Interviewer: The target is a thioredoxin family protein from Oceanispirochaeta, possibly one domain of it. Target sequence: MIKLTELNDNESLKAMEHGDFSEEILNSAPYVIVIMTQSWCPDWIAQRSVLATMTGRDDLKVYYLEYDKKEYRSDFTYFKETNFSNSLIPYLRYYKNGKFEIDNNFGSRRRINNWLKA
The starting binder is an antibody Fv, with VH written H: and VL written L:, each numbered sequentially. Starting sequences: VH: QVQLQQSGPGLVKPSQTLSLTCGISGDSISSIVRYWNWLRQSPSRGLEWLGRTFVYLFQVNDYAVSMKSRITINPDTSRNQFSLQLNSVTPEDTAVYYCAREVLEVASEDDDEGNVWGRGTLVTVSS VL: QSVLTQPPSASGTPGQRVTISCSGSSSYLSKIDINWYQQVPGKPPKLLIYYDDERPSGVSDRFSGSKSGTSASLAISGLQSEDEADYYCEALNSSLRELVFGGGTKLTVL

Designer: Everything we discuss, structures and outcomes alike, is computed by a structural model; it is likely to hold, but nothing has been measured.

Interviewer: The starting design is the first parent. One edit is L:D33Y, in CDR-L1, and the other is L:R97Y, in CDR-L3. Any binding penalty from the pair?

Designer: Yes, a plain penalty is predicted, so the parent stays. In the parent, L:D33 forms a salt bridge with the target's R111. L:Y33 instead packs on the target's N104 and N105 and hydrogen-bonds to the backbone of N105. L:D53 switches its salt bridge from the target's R110 to R111, and L:Y51 stops packing on R111. L:97 has no steady target contact before or after. A likely reason is the loss of a negative charge facing a positive patch, which tyrosine cannot replace.

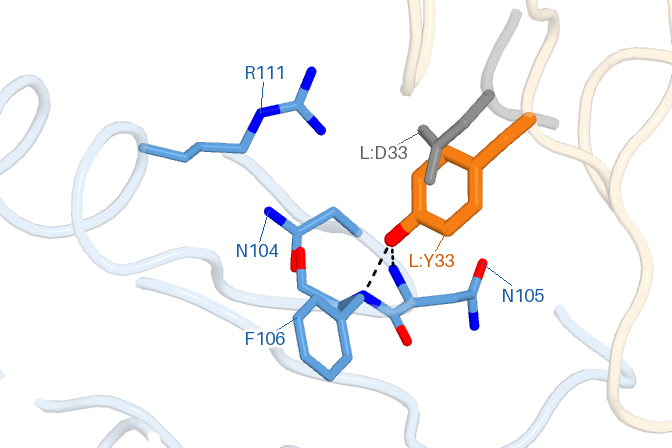
L:D33Y, with the old side chain in gray, the new one in orange and the target's N104, N105, F106 and R111 in blue. Only one of the repeated predictions is pictured each time, with dashes for its possible hydrogen bonds; the text counts only contacts that most of the models share.

Interviewer: The next round has three edits: H:I32F and H:Y35H in CDR-H1, and L:D52Q in CDR-L2. What is the net effect on binding when the parent is altered this way?

Designer: A large net loss in predicted binding, so none is carried forward. In the parent, H:I32 packs on the target's I45, H:Y35 packs on P42 and D43 and hydrogen-bonds to D43, and L:D52 only grazes R111. The model can't place the variant reliably against the target, so its new contacts can't be read. That leaves the cause open, and the three edits can't be separated.

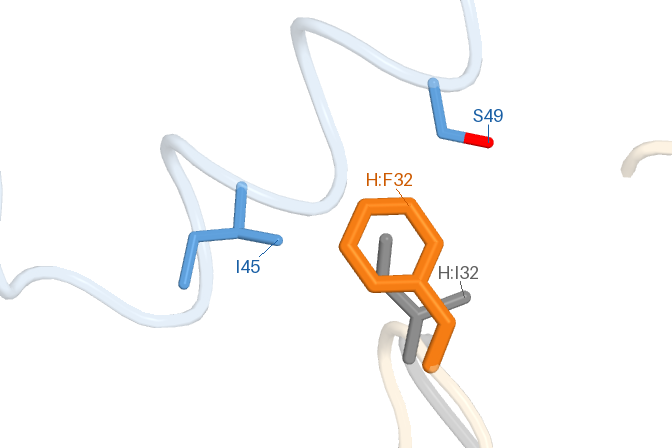
H:I32F, with the variant laid onto the earlier design's pose, near the target's I45 and S49.

Interviewer: Now H:I32V and H:V33L, side by side in CDR-H1, with L:R97Y in CDR-L3. Is this set deleterious to binding of the target?

Designer: No, it is predicted to be advantageous, by a plain margin, and all three edits enter the parent. H:V32 still packs on the target's I45, and H:L33 still packs on A46. L:Y97, which replaces an arginine with no steady contact, now packs on L88. L:D52, itself unchanged, gains a salt bridge with R111. One plausible reason is that an aromatic ring suits the greasy L88 better than a charged arginine does, though the round can't say which edit matters most.

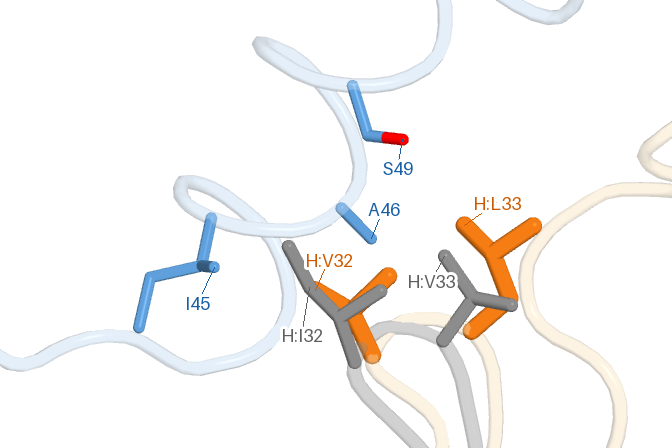
H:I32V and H:V33L beside the target's I45, A46 and S49.

Interviewer: From that parent, H:E105D in CDR-H3 comes with L:D52N in CDR-L2. Does this variant hold on to the target more tightly?

Designer: Seemingly yes: the prediction is plainly better, and both edits are kept. H:E105 packs on the target's V50, F106 and S108. H:D105 keeps V50 and S108, gives up F106 and gains a salt bridge with R109. L:N52 loses the salt bridge with R111 and barely reaches it. Meanwhile H:V32 adds packing on S49, and H:L104 on F106. Perhaps the new charge pairing at R109 outweighs the one lost at R111, but the edits were only tried together.

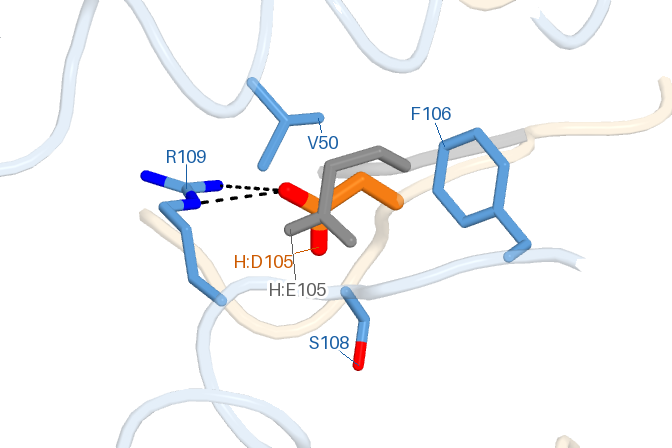
H:E105D with the target's V50, F106, S108 and R109.

Interviewer: Next, H:L104V in CDR-H3 and L:L92H in CDR-L3. Any binding penalty?

Designer: Yes, a large one is predicted, and the parent is unchanged. H:L104 packs on the target's D43, A46 and F106; the shorter valine keeps A46 and F106 but loses D43. L:L92 packs on L88, whereas L:H92 has no steady contact. The damage spreads: L:S94 and L:Y97 also come away from L88, and H:D105 loses its salt bridge with R109. Both edits probably weaken greasy packing, one by size and one by polarity, but their shares are unknown.

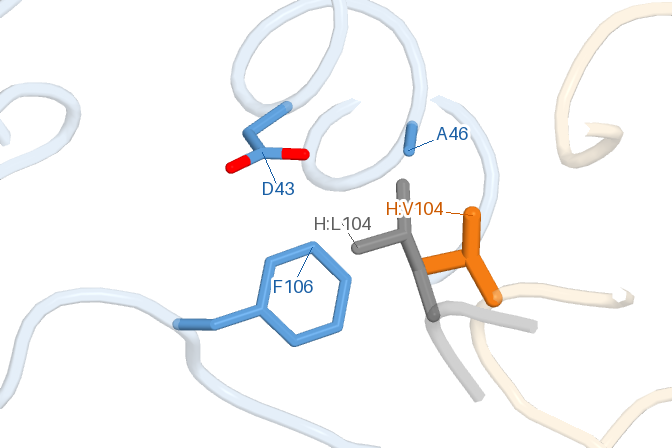
H:L104V near the target's D43, A46 and F106.

Interviewer: What is the net effect on binding when the parent takes H:L33I in CDR-H1 and H:D105M in CDR-H3?

Designer: A plain net loss in predicted binding; neither edit is kept. H:I33 still packs on the target's A46 and even adds I45. H:D105 had packed on V50 and S108 and paired with R109, while H:M105 has no steady contact at all. H:V32 also loses I45 and S49, and H:L104 loses F106. The contacts point towards position 105, where uncharged methionine can't pair with an arginine, though that remains an inference.

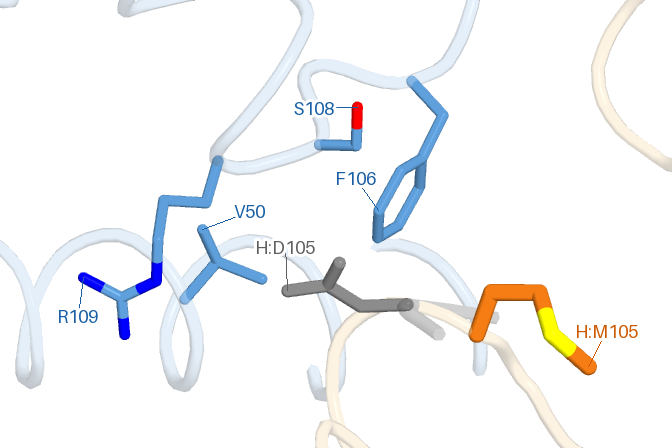
H:D105M with the target's V50, F106, S108 and R109.

Interviewer: Two edits in CDR-H3 now, H:D105Q and H:S108G. Is the pair deleterious?

Designer: Yes, strongly deleterious by prediction, so the parent stands. H:Q105 only brushes the target's F106, losing V50, S108 and the salt bridge with R109. H:S108 had little more than a glancing touch on R109, and H:G108 has nothing steady. There are gains elsewhere: H:L104 reaches P42, and the backbone of L:S94 hydrogen-bonds to S87. But H:V32 loses S49, H:F58 loses I45, and H:V60 trades P42 for W40. Glutamine is polar but carries no charge, which may be why it fails to replace the aspartate.

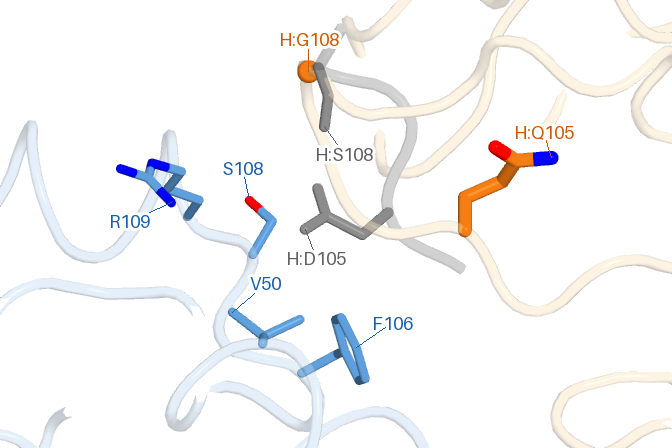
H:D105Q and H:S108G with the target's V50, F106, S108 and R109.

Interviewer: Three edits: H:V60Q in CDR-H2, H:L104I in CDR-H3 and L:K31Y in CDR-L1. Does the variant hold on more tightly?

Designer: Seemingly not; its grip is predicted to loosen plainly, and the parent carries on. H:Q60 packs on the target's P42 just as the valine did. H:I104 keeps A46 and F106 but loses D43. L:K31 hydrogen-bonds to the backbone of S85; L:Y31 hydrogen-bonds to S87 instead and packs on L88. On paper the light chain trades fairly, so these contacts don't clearly explain the loss, nor show which edit causes it.

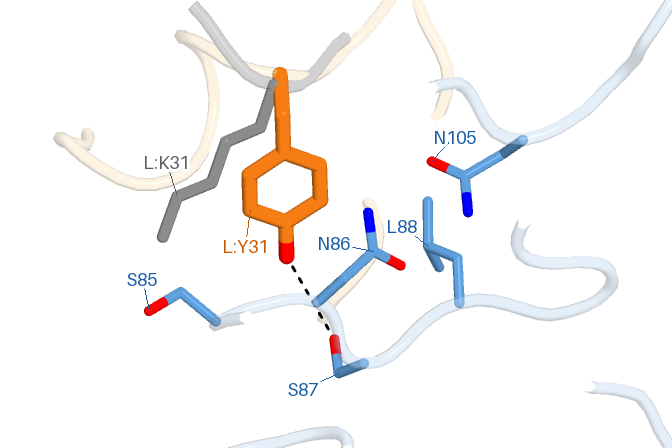
L:K31Y among the target's S85, N86, S87, L88 and N105.

Interviewer: The following round pairs H:S31N in CDR-H1 with H:S108D in CDR-H3. Any binding penalty?

Designer: None; it's a predicted bonus, plain in size, and both edits join the parent. Position H:31 has no steady target contact with either residue. H:S108 barely touches the target's R109, while H:D108 forms a salt bridge with R110. L:Y50, a framework residue beside CDR-L2, also gains a hydrogen bond to R110, and H:L104 gives up D43. The added negative charge facing an arginine is the likeliest reason, since H:N31 shows no contact of its own.

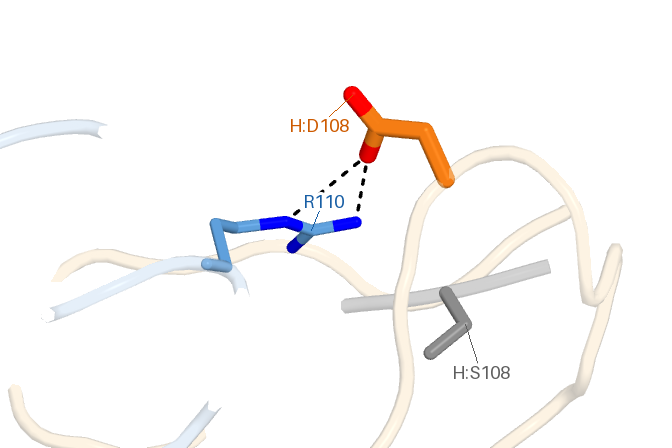
H:S108D, with the old binder laid onto the new pose, facing the target's R110.

Interviewer: What is the net effect of H:L33A in CDR-H1, H:D105E in CDR-H3 and L:Y97F in CDR-L3?

Designer: A plain net loss in predicted binding, so all three are dropped. H:L33 packs on the target's A46, but the small alanine barely reaches it. H:D105 packs on V50, S108 and R109, with a salt bridge and a hydrogen bond to R109's backbone. H:E105 keeps the hydrogen bond, V50 and S108 but loses the salt bridge. L:Y97 packs on L88, and L:F97 has no steady contact. H:L104 does regain D43. All three positions lose something, so the blame can't be divided.

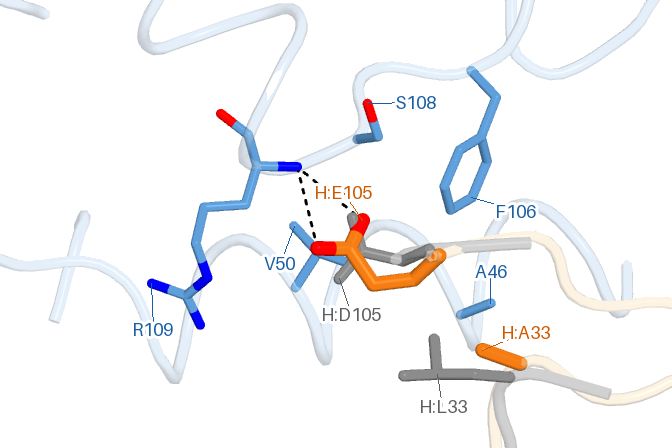
H:D105E and H:L33A with the target's A46, V50, F106, S108 and R109.

Interviewer: Then H:D105E with H:D108S, both in CDR-H3. Deleterious?

Designer: Yes, plainly so in the prediction, and the parent holds. This time H:E105 keeps its salt bridge with the target's R109, along with V50 and S108, but loses the hydrogen bond to R109's backbone. H:S108 gives up the salt bridge with R110 and only grazes R109. L:Y50 loses its hydrogen bond to R110, while H:L104 regains D43. Losing the charge at H:108 is a reasonable explanation, though the change at H:105 may contribute.

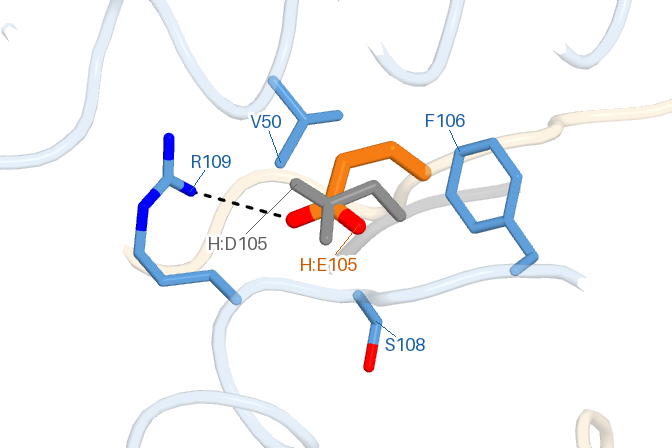
H:D105E with the target's V50, F106, S108 and R109.

Interviewer: H:Y35N in CDR-H1 and H:F54M in CDR-H2 come next. Does that variant grip the target more tightly?

Designer: Seemingly not; its grip is predicted to loosen by a large margin, and neither edit is kept. H:Y35 packs on the target's P42 and hydrogen-bonds to D43, while H:N35 hardly touches D43. H:M54 still packs on P42, as the phenylalanine did. H:V32 swaps S49 for A46, L:Y97 gains a hydrogen bond to the backbone of I89, and L:Y50 loses R110. Asparagine is probably too small to do tyrosine's double job, but H:F54M may share the blame.

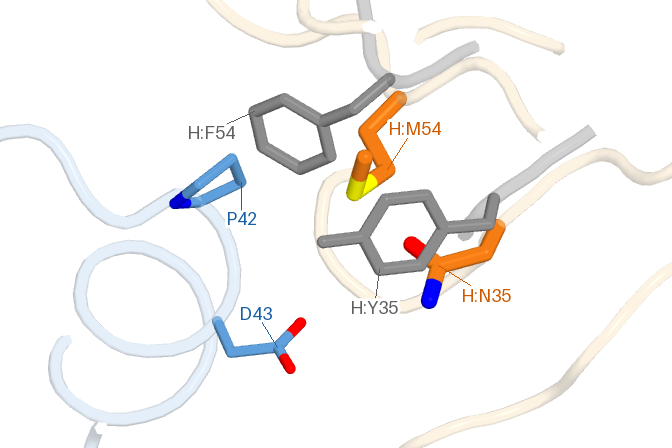
H:F54M and H:Y35N beside the target's P42 and D43.

Interviewer: On the light chain, L:Y50I in the framework and L:S94T in CDR-L3. Any binding penalty?

Designer: None, and no bonus either: predicted binding is about the same, and the parent is retained. L:Y50 hydrogen-bonds to the target's R110, and L:I50 has no steady contact. L:T94 packs on L88 as the serine did, though L:Y97 loses its packing there. Serine and threonine are chemically close, so that edit looks mild. The lost hydrogen bond seems to matter little, unless the two edits offset each other.

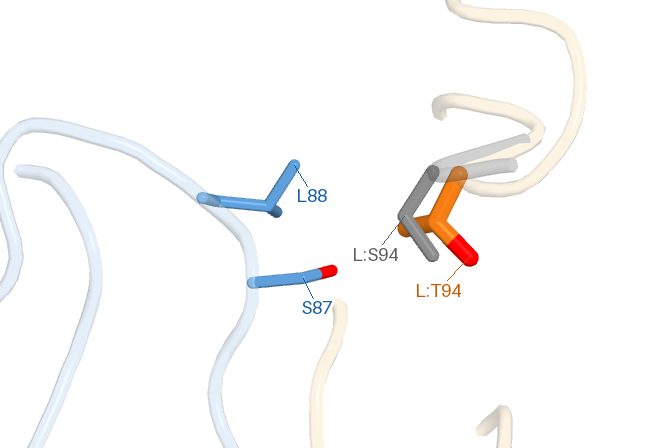
L:S94T near the target's S87 and L88.

Interviewer: What is the net effect of H:Y35V in CDR-H1 with H:D105Q in CDR-H3?

Designer: A large net loss in predicted binding, so the parent remains. H:V35 has no steady contact, giving up both the packing on the target's P42 and the hydrogen bond to D43. H:Q105 still packs on V50 and S108 but loses every contact with R109, including the salt bridge. H:R52 and H:L104 both pick up D43, and L:Y50 loses R110. Valine has no polar group to offer D43, and glutamine no charge to offer R109; either could drive the loss.

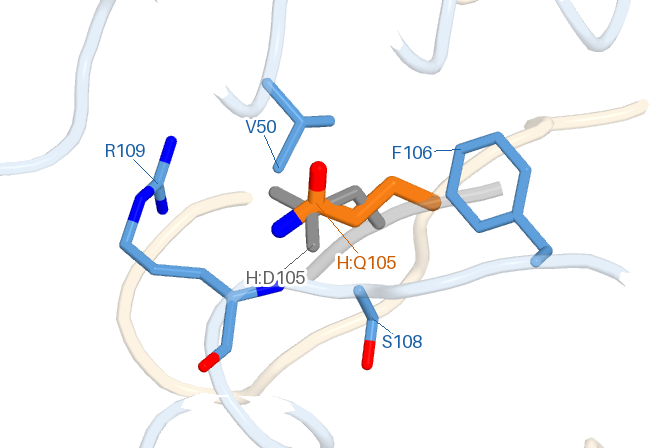
H:D105Q with the target's V50, F106, S108 and R109.

Interviewer: And H:F54I in CDR-H2 with L:Y51N in CDR-L2. Is this pair deleterious?

Designer: Yes, strongly so by prediction, and neither edit is adopted. Yet H:I54 still packs on the target's P42, and L:N51 still packs on R111, just as the aromatic residues did. The only listed loss is H:V32's packing on S49. The contacts don't account for a drop this large. Both edits remove an aromatic ring, which may mean less buried surface, but that is a guess.

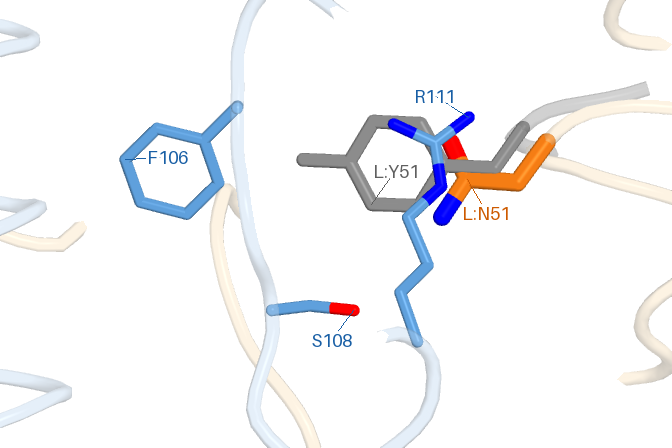
L:Y51N with the target's F106, S108 and R111.

Interviewer: So which design is the overall best?

Designer: The parent from the round with H:S31N and H:S108D. It carries seven changes from the start: H:S31N, H:I32V, H:V33L, H:E105D, H:S108D, L:D52N and L:R97Y. It is predicted to bind far better than the starting design, with a confidently modelled interface. Final sequences: VH: QVQLQQSGPGLVKPSQTLSLTCGISGDSISNVLRYWNWLRQSPSRGLEWLGRTFVYLFQVNDYAVSMKSRITINPDTSRNQFSLQLNSVTPEDTAVYYCAREVLDVADEDDDEGNVWGRGTLVTVSS VL: QSVLTQPPSASGTPGQRVTISCSGSSSYLSKIDINWYQQVPGKPPKLLIYYNDERPSGVSDRFSGSKSGTSASLAISGLQSEDEADYYCEALNSSLYELVFGGGTKLTVL

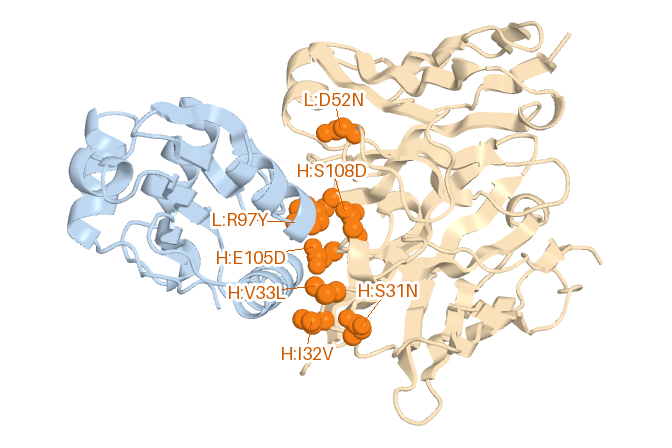
The whole final complex, with the target in pale blue, the binder in pale orange and the side chains that differ from the start as orange spheres.

Interviewer: What does this target want from a binder?

Designer: The predictions favor acids facing the target's arginines, R109 to R111. Aspartate at H:105 is favored: methionine and glutamine sit in losing sets, and glutamate trails it in each comparison, always with companion edits. Aspartate at H:108 is favored over serine, and L:D33 over tyrosine.

Against the target's P42 and D43, keep tyrosine at H:35; histidine, asparagine and valine all appear in rounds with large losses. Keep phenylalanine at H:54 too, since methionine and isoleucine do badly in company even while touching P42.

Around the target's I45, A46 and F106, the best design uses valine at H:32, leucine at H:33 and leucine at H:104. Near L88, it uses leucine at L:92 and tyrosine at L:97. L:S94 and L:Y50 look more forgiving.

Avoid removing negative charge near the arginines, shrinking H:35, or putting a polar residue at L:92. The separate effects of H:V60Q, L:K31Y, L:D52N and L:Y51N remain unsettled, because each was tried only alongside other edits.